# Reading a Nanobody Interface Against a DUF2470 Domain

The target is a DUF2470 domain-containing protein from Cyanophyceae, and the sequence below may be only one domain of it. The binder is a nanobody of 114 residues. Both chains are numbered sequentially from their first residue, so the nanobody positions do not follow an antibody numbering scheme.

Target sequence: MSEPITTTISDRICKHMNEDHSEAIVLYAKVFGNTPEAETAQMINIDPEGMNLSVQIKGETIPIRVTFDHPLKDAEDAHHTLIDMVKQARKS

Starting design: QVQLVESGGGLVQAGGSLRLSCAASGSLRGVLSMGWYRQAPGKQRELVAAILLFDLIKYADSVKGRFTLSRDNAKNTVYLQMNSLKPEDTAVYYCNVEKPRTYWGQGTQVTVSS

Backbone model:
Amino acid sequence: MSEPITTTISDRICKHMNEDHSEAIVLYAKVFGNTPEAETAQMINIDPEGMNLSVQIKGETIPIRVTFDHPLKDAEDAHHTLIDMVKQARKS
Amino acid sequence: QVQLVESGGGLVQAGGSLRLSCAASGSLRGVLSMGWYRQAPGKQRELVAAILLFDLIKYADSVKGRFTLSRDNAKNTVYLQMNSLKPEDTAVYYCNVEKPRTYWGQGTQVTVSS
């Protein structure tokens, strides 16, 4: 069963993405956040409309908002959406 | 690169159990999904069970309550515990990993006799 994007689910998603997929977060910032100089990034929270990133460039931290192309229905939608975005950003 | 080797298939009577194993010979760090699909003769390959992002586990409706998906990160191995097997579970079972490329094992045959 998939859960709506509550604050608790947002924290779980961010923890997982920050721990295991940090390279993907940098790509989200670079490609969808139009921040090609991004060096590191963290996912701070996610909601149905988008995600807020903390991005580091040459020692400075800036906030970047990335919006999704559709409102996320639940955590499973977040799974598919984040995977689609990283695949798109890598331009295989 | 990830290489996947399935084992644990075989012939079993209806009502019996089997445990499938999928050993990965490559890092599973950062995988997007991992799990099992199956294909019966004349049918399309269908999802059986998968571990998705954020520890979400999805099961096909036909196997819920009977099959349990788990993994052992120390051994880079995914397990499918199949209980209360039925003849309609007969198929070739394939291990699948997405990272972000899709990797498939060669498949292991499960045959459930009535």

Every structure and every outcome here is computed by a structure prediction model, not measured in a laboratory. Whether any of these designs really binds is unknown.

In the starting model, the nanobody lies against helical parts of the target, mostly through its second loop, CDR2. There, F54 sits among the target's I13, H16, M17, A78, H79 and L82, and its backbone hydrogen-bonds to the target's R12. L53 lies against H16, H21, H79 and I83, with a backbone hydrogen bond to H79. L52 also rests on H79, L56 on A75, and K58 forms a salt bridge with E76. From CDR1, L32 meets the target's I83. From CDR3, E98 pairs with K87.

Each trial alters the running best, which at first is this starting design. Try answering each question before reading its result.

## Trial 1: V31S

V31 is in CDR1, at the edge of the interface, where it makes only slight contact with the target's H21. The substitution swaps a small greasy side chain for a smaller polar one. Is V31S predicted to be harmful or helpful to the complex with the target?

Result: Neither; it is predicted to be roughly neutral, and the starting design remains the running best. S31 has the same faint contact with H21. With so little touching the target here, a change in polarity probably has little to act on.

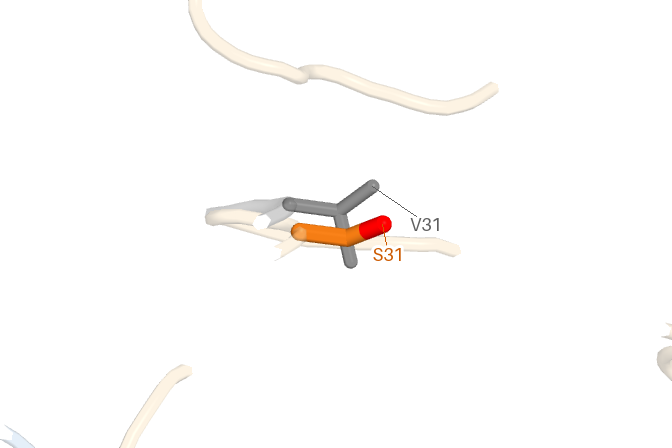
Close-up of V31S, with the old side chain in gray and the new one in orange; no target residue is close enough to be drawn. In every panel, a dashed line is a polar contact in that particular model; the description keeps to bonds found in a majority of the models.

## Trial 2: L53M and F54N

Two neighbors in CDR2 change together. L53 touches the target's H16, H21, H79 and I83, while F54 fills the patch formed by I13, H16, M17, A78, H79 and L82. Methionine keeps position 53 greasy; asparagine makes position 54 smaller and polar. Classify the predicted effect of the pair on interface affinity: enhancing, neutral, or detrimental?

Result: Detrimental, by prediction, so the running best is unchanged. The model gives no trustworthy placement for the altered complex, so new contacts cannot be read. Losing a large aromatic from a largely greasy patch is a plausible cause, but the trial does not separate the two substitutions.

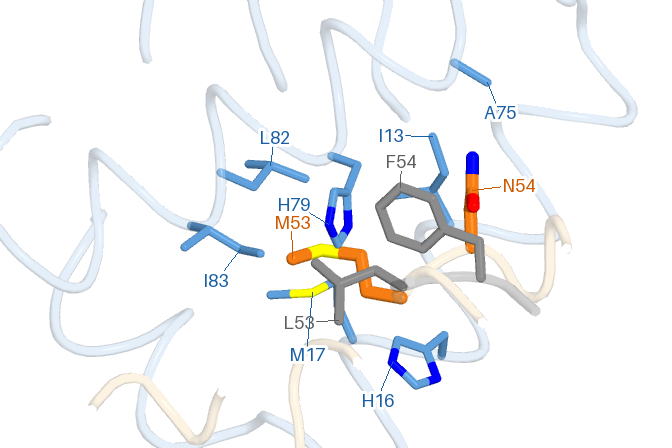
Close-up of L53M and F54N, with the target's I13, H16, M17, A75, H79, L82 and I83.

## Trial 3: S33M

S33, in CDR1, lightly grazes the target's H79. Methionine is much longer and greasier. Judge the S33M variant: does predicted binding to the target drop?

Result: No, it is predicted to hold steady, and the running best stays in place. M33 still only grazes H79. The extra bulk seems to be tolerated without being put to use.

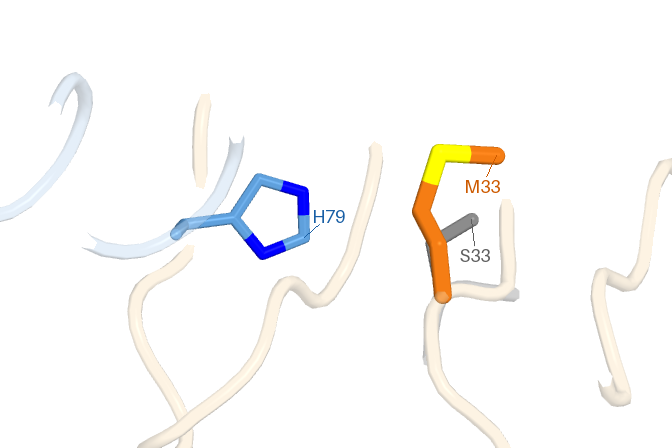
Close-up of S33M, with the target's H79.

## Trial 4: L52V

L52, in CDR2, rests against the target's H79. Valine is also greasy, but shorter. Indicate whether L52V is predicted to raise, lower, or preserve binding to the target.

Result: It is predicted to lower it, and the running best is kept. No reliable arrangement of the complex emerges, so the contacts cannot show why. One possibility is that the shorter side chain fills less of the space beside H79.

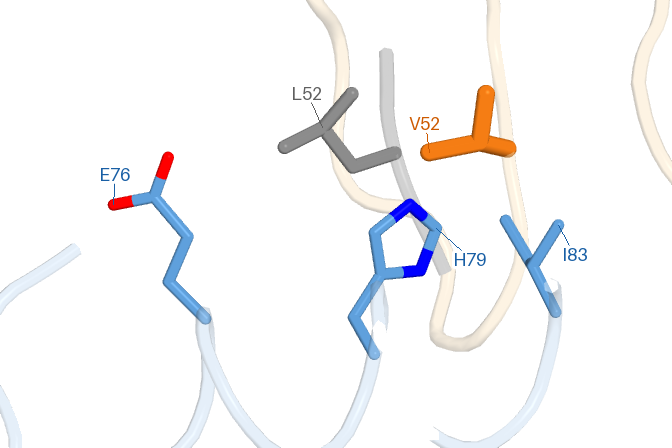
Close-up of L52V, with the target's E76, H79 and I83.

## Trial 5: L53F

L53 is back in question, this time alone. In the running best it contacts the target's H16, H21, H79 and I83, and its backbone hydrogen-bonds to H79. Phenylalanine is larger, rigid and aromatic. If L53F were adopted, would it be worth keeping for its predicted binding?

Result: No, predicted binding declines with it, and L53 stays. Again the model settles on no dependable pose. Phenylalanine may simply be too bulky for this spot, though no contacts are available to confirm that.

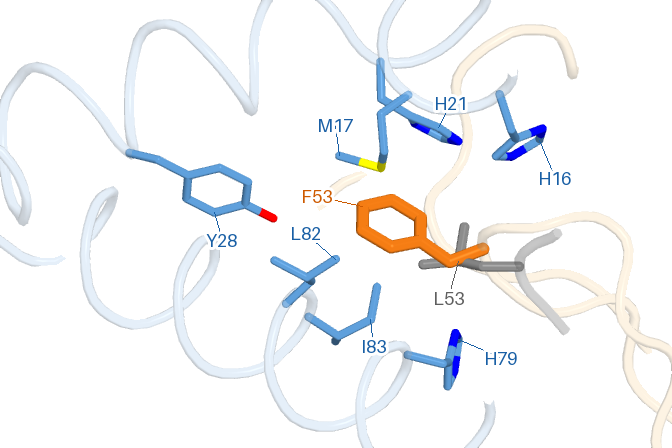
Close-up of L53F, with the target's H16, M17, H21, Y28, H79, L82 and I83.

## Trial 6: L32Y

L32, in CDR1, touches the target's I83. Tyrosine brings an aromatic ring and a polar hydroxyl. Claim: the L32Y variant is predicted to bind better than the running best. Agree or disagree?

Result: Agree; it is predicted to bind far better, and L32Y becomes part of the new running best. Y32 now lies against the target's H21, I83 and V86 and hydrogen-bonds to H21. A side chain that is both greasy and polar likely suits this mixed surface better than leucine, which can offer only greasy contact.

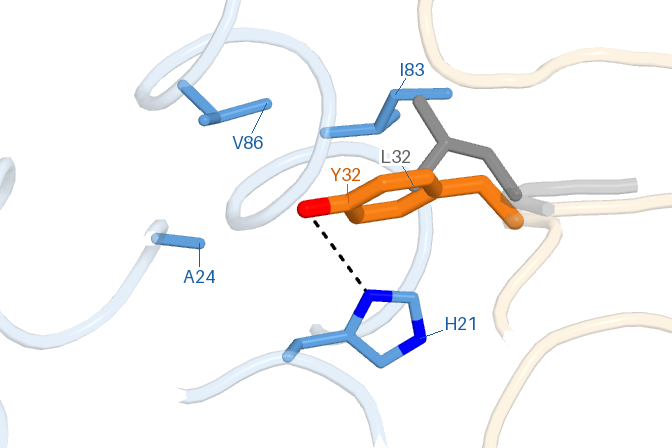
Close-up of L32Y, with the target's H21, A24, I83 and V86.

## Trial 7: P100W and R101Y

Both positions are in CDR3. P100 lies against the target's I83, V86, K87 and R90, while R101 has no steady contact. The pair introduces two large aromatics next to a basic stretch of the target. Are P100W and R101Y together predicted to be harmful or helpful to the complex?

Result: Helpful, by prediction, and both are carried forward. W100 packs against K87 and R90, Y101 still lacks a steady partner, and the binder's Y32 gains contact with K87. Aromatic rings often sit well against the long side chains of lysine and arginine, which may favor W100, but the gain belongs to the pair.

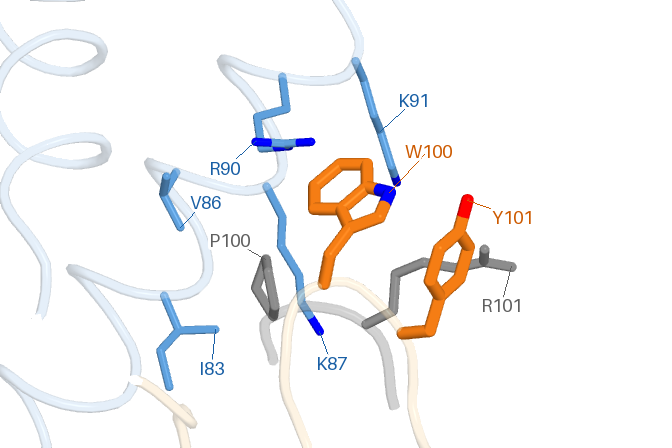
Close-up of P100W and R101Y, with the target's I83, V86, K87, R90 and K91.

## Trial 8: M34R and W100E

M34, in CDR1, has no steady target contact. W100, in CDR3, covers the target's K87 and R90. The substitutions place a positive charge at 34 and a negative one at 100. Classify their combined predicted effect on interface affinity: enhancing, neutral, or detrimental?

Result: Detrimental, by prediction; neither is kept. R34 finds no steady partner, and E100 only skims R90. Y32 gains a hydrogen bond to R90 but leaves K87, K58 no longer lies against E76, and E98 loses its salt bridge with K87. The opposite charge at 100 apparently does not make up for the lost aromatic surface, although M34R may share the blame.

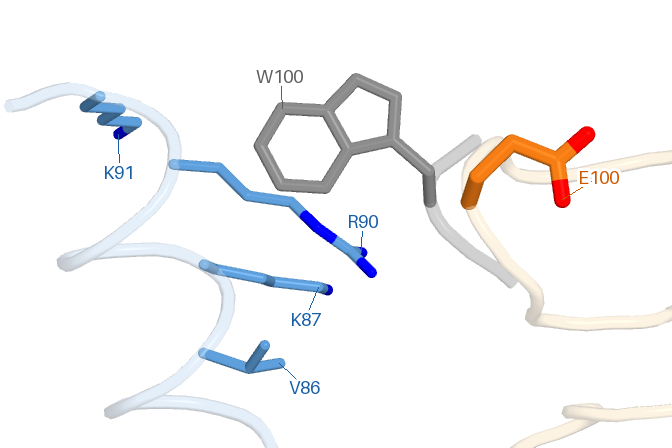
Close-up of W100E, with the target's V86, K87, R90 and K91.

## Trial 9: R29N and V31S

R29, in CDR1, packs against the target's D20 and forms a salt bridge with it. V31 sits lightly near H21, as before. Asparagine removes the positive charge at 29, while serine makes 31 polar. Judge the double variant: does predicted binding to the target drop?

Result: Yes, it is predicted to drop, so R29 and V31 remain. N29 makes no steady contact and S31 still merely brushes H21. W100 gains V86, but both it and Y32 lose K87. The lost charge pairing with D20 is the likelier cause, since V31S alone was neutral in an earlier background.

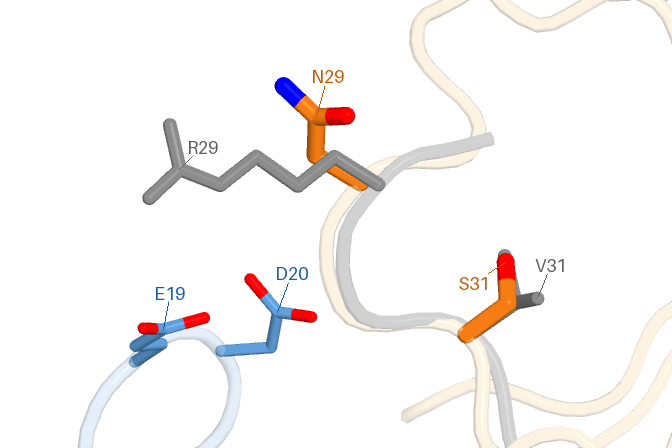
Close-up of R29N and V31S, with the target's E19 and D20.

## Trial 10: D55Y and K58F

Both positions are in CDR2. D55 is loosely near the target's R12, and K58 forms a salt bridge with E76. Two aromatics replace two charged residues. Indicate whether the pair is predicted to raise, lower, or preserve binding to the target.

Result: It is predicted to lower it by a large margin, and the running best stands. Y55 gains contact with H16, but F58 has no steady partner. F54's backbone hydrogen bond moves from R12 to H16, and Y32 and W100 both lose K87. Phenylalanine cannot pair with the charge on E76, which may matter most, but the two effects are not separated.

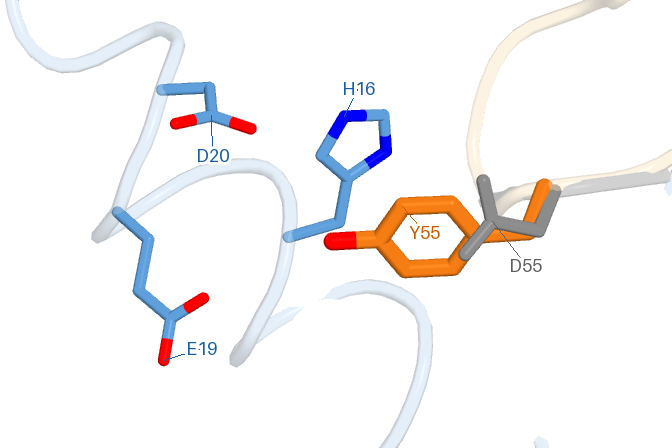
Close-up of D55Y, with the target's H16, E19 and D20.

## Trial 11: L56W and K58N

L56, in CDR2, rests on the target's A75, and K58 again starts from its salt bridge with E76. Tryptophan greatly enlarges position 56; asparagine keeps 58 polar but uncharged. If both were adopted, would they be worth keeping for predicted binding?

Result: No, predicted binding declines sharply with them, and neither is kept. W56 reaches the target's M1, I9, R12 and A75, and N58 hydrogen-bonds to E76. L53 also gains contacts with M17 and L82 and a backbone hydrogen bond to H16. Meanwhile F54 loses H16 and its backbone bond to R12, and Y32 loses K87. More contacts do not guarantee a better prediction; the missing charge at 58 may contribute.

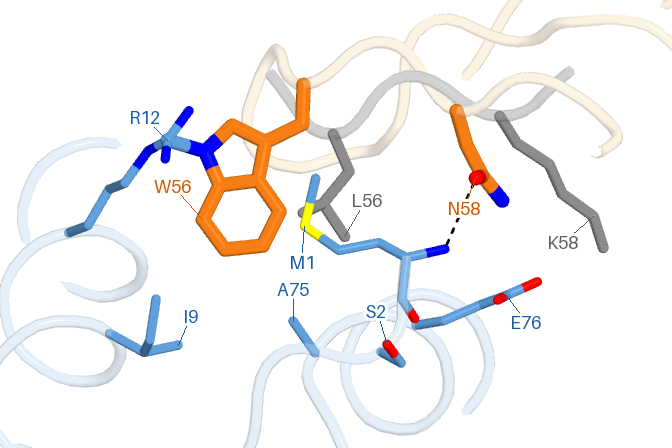
Close-up of L56W and K58N, with the target's M1, S2, I9, R12, A75 and E76.

## Trial 12: K99G

K99, in CDR3, comes only marginally close to the target's K87, another positively charged residue. Glycine removes the whole side chain. Claim: the K99G variant is predicted to bind better than the running best. Agree or disagree?

Result: Agree; it is predicted to bind better, and G99 joins the running best. G99 lies loosely near I83, V86 and K87. Elsewhere, R29 switches its salt bridge from D20 to E23, and Y32 gains M17 and a hydrogen bond to Y28 while leaving K87. L53 gives up I83. Removing a positive charge from beside K87 may help, but the contacts do not settle it.

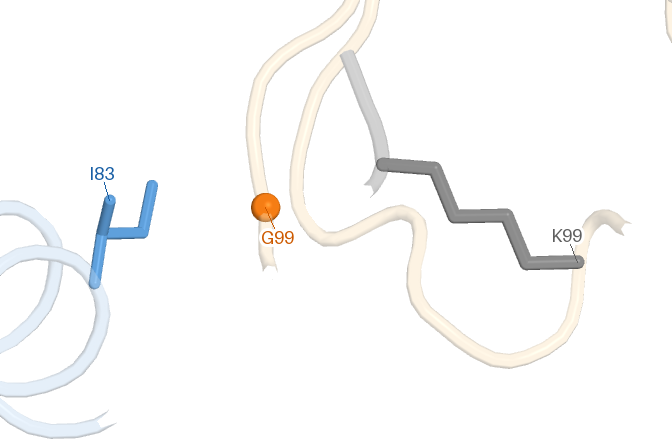
Close-up of K99G, with the target's I83.

## Trial 13: E98Y and Y101K

In the running best, CDR3 residue E98 forms a salt bridge with the target's K87, and Y101 now packs against R90. The substitutions trade a negative charge for an aromatic at 98, and an aromatic for a positive charge at 101. Are they predicted to be harmful or helpful to the complex?

Result: Harmful, and by a large margin in the prediction; both are dropped. Y98 moves onto I83, while K101 has no steady contact. L53 gains I83 and F54 gains A78, but Y32 loses M17, L82 and its hydrogen bond to Y28. Both changes make the binder more positive opposite a basic part of the target, a likely handicap, though their shares are unknown.

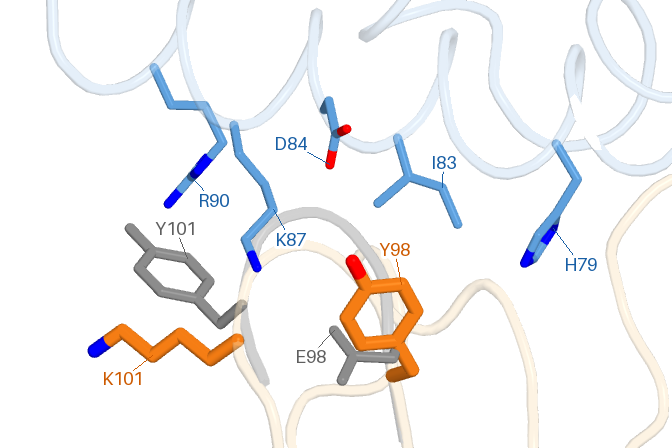
Close-up of E98Y and Y101K, with the target's H79, I83, D84, K87 and R90.

## Trial 14: L53M and L56I

Two CDR2 leucines change. L53 lies against the target's H16, M17 and H79, with its backbone bonded to H79; L56 rests on A75. Both replacements stay greasy and similar in size. Classify their combined predicted effect on interface affinity: enhancing, neutral, or detrimental?

Result: Enhancing, by prediction, and both are carried forward. M53 keeps all the contacts of L53, including the backbone hydrogen bond. I56 holds A75 and adds E76, while F54 gains A78. These modest additions fit the improvement, but nothing here divides the credit.

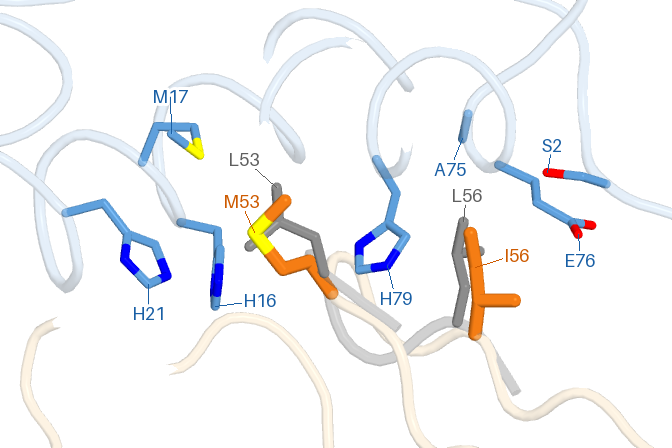
Close-up of L53M and L56I, with the target's S2, H16, M17, H21, A75, E76 and H79.

## Trial 15: S33P

S33, in CDR1, still only grazes the target's H79. Proline is greasier, and its ring restricts the backbone. Judge the S33P variant: does predicted binding to the target drop?

Result: Yes, it is predicted to drop a long way, so S33 stays. P33 packs against H79, and V31 gains H16, D20 and a backbone hydrogen bond to H21. Yet the neighboring Y32 loses M17, L82 and its hydrogen bond to Y28. Proline's rigidity may disturb the loop that positions Y32.

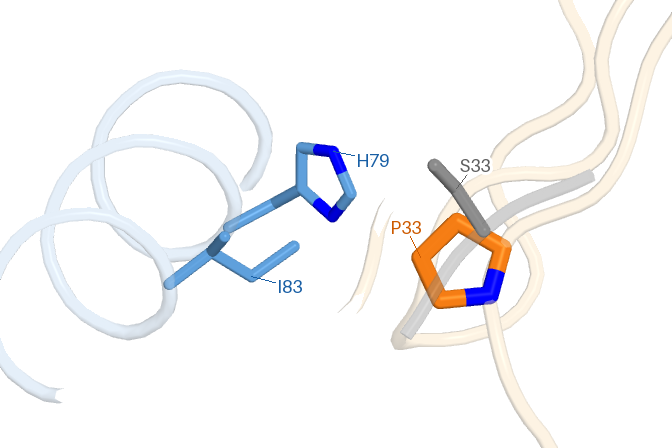
Close-up of S33P, with the target's H79 and I83.

## Trial 16: Y101W

Y101, in CDR3, packs against the target's R90. Tryptophan is a larger aromatic. Indicate whether Y101W is predicted to raise, lower, or preserve binding to the target.

Result: It is predicted to preserve it, and Y101 remains in the running best. W101 packs against R90 just as tyrosine did, so either aromatic probably does the same job.

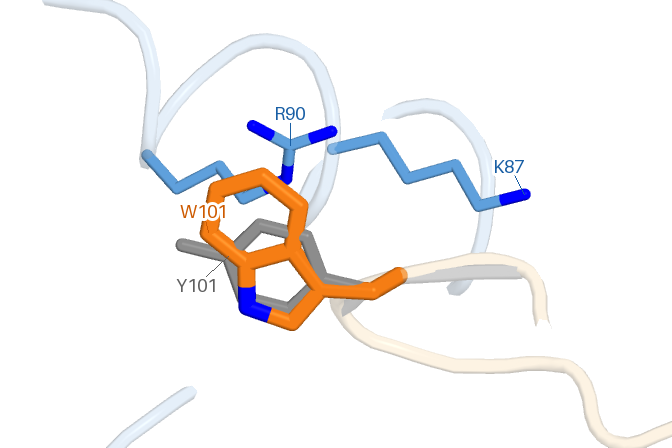
Close-up of Y101W, with the target's K87 and R90.

## The overall best

The overall best is the design reached in trial 14. It carries L32Y, L53M, L56I, K99G, P100W and R101Y, and is predicted to bind far better than the starting design, with a confidently modelled interface.

Final design: QVQLVESGGGLVQAGGSLRLSCAASGSLRGVYSMGWYRQAPGKQRELVAAILMFDIIKYADSVKGRFTLSRDNAKNTVYLQMNSLKPEDTAVYYCNVEGWYTYWGQGTQVTVSS

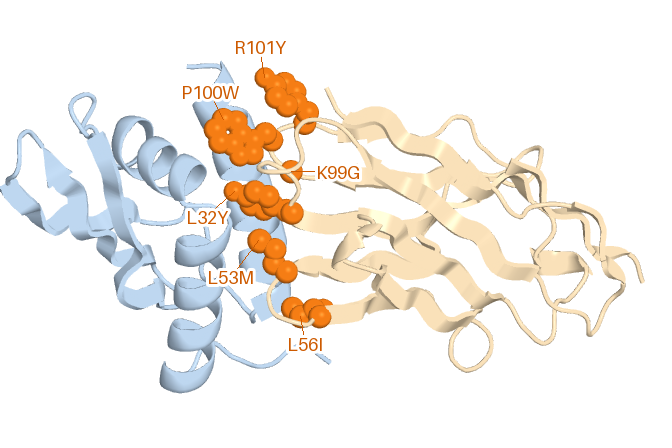
The whole final complex, with the target in pale blue, the binder in pale orange, and the side chains that differ from the start as orange spheres.

## What this target wants from a binder

The predictions favor a greasy CDR2 core flanked by matched charges. At 52, leucine is preferred to valine. At 53, leucine and methionine both work, while phenylalanine does not. F54 sits in the patch around the target's I13, H16, M17, A75, A78 and H79, and the one variant replacing it fared worse, though L53M came with it. At 56, a mid-sized greasy residue suits A75; tryptophan appeared only in a losing pair.

In CDR1, tyrosine at 32 is the clearest single gain, meeting M17, H21, L82, I83 and V86 and hydrogen-bonding to Y28 in the final model. Position 31 tolerates serine, and 33 tolerates methionine but not proline.

Charges should oppose the target's own: positive at 29 for D20 or E23, positive at 58 for E76, and negative at 98 for K87. Each was lost only alongside another substitution, so these lessons are likely, not proven.

In CDR3, the predictions favor tryptophan at 100, which in the final model reaches E23, A24, L27, V86 and R90. They also favor an aromatic at 101 against R90, and glycine over lysine at 99. Avoid adding positive charge near K87 and R90, and avoid judging a substitution by its number of new contacts alone.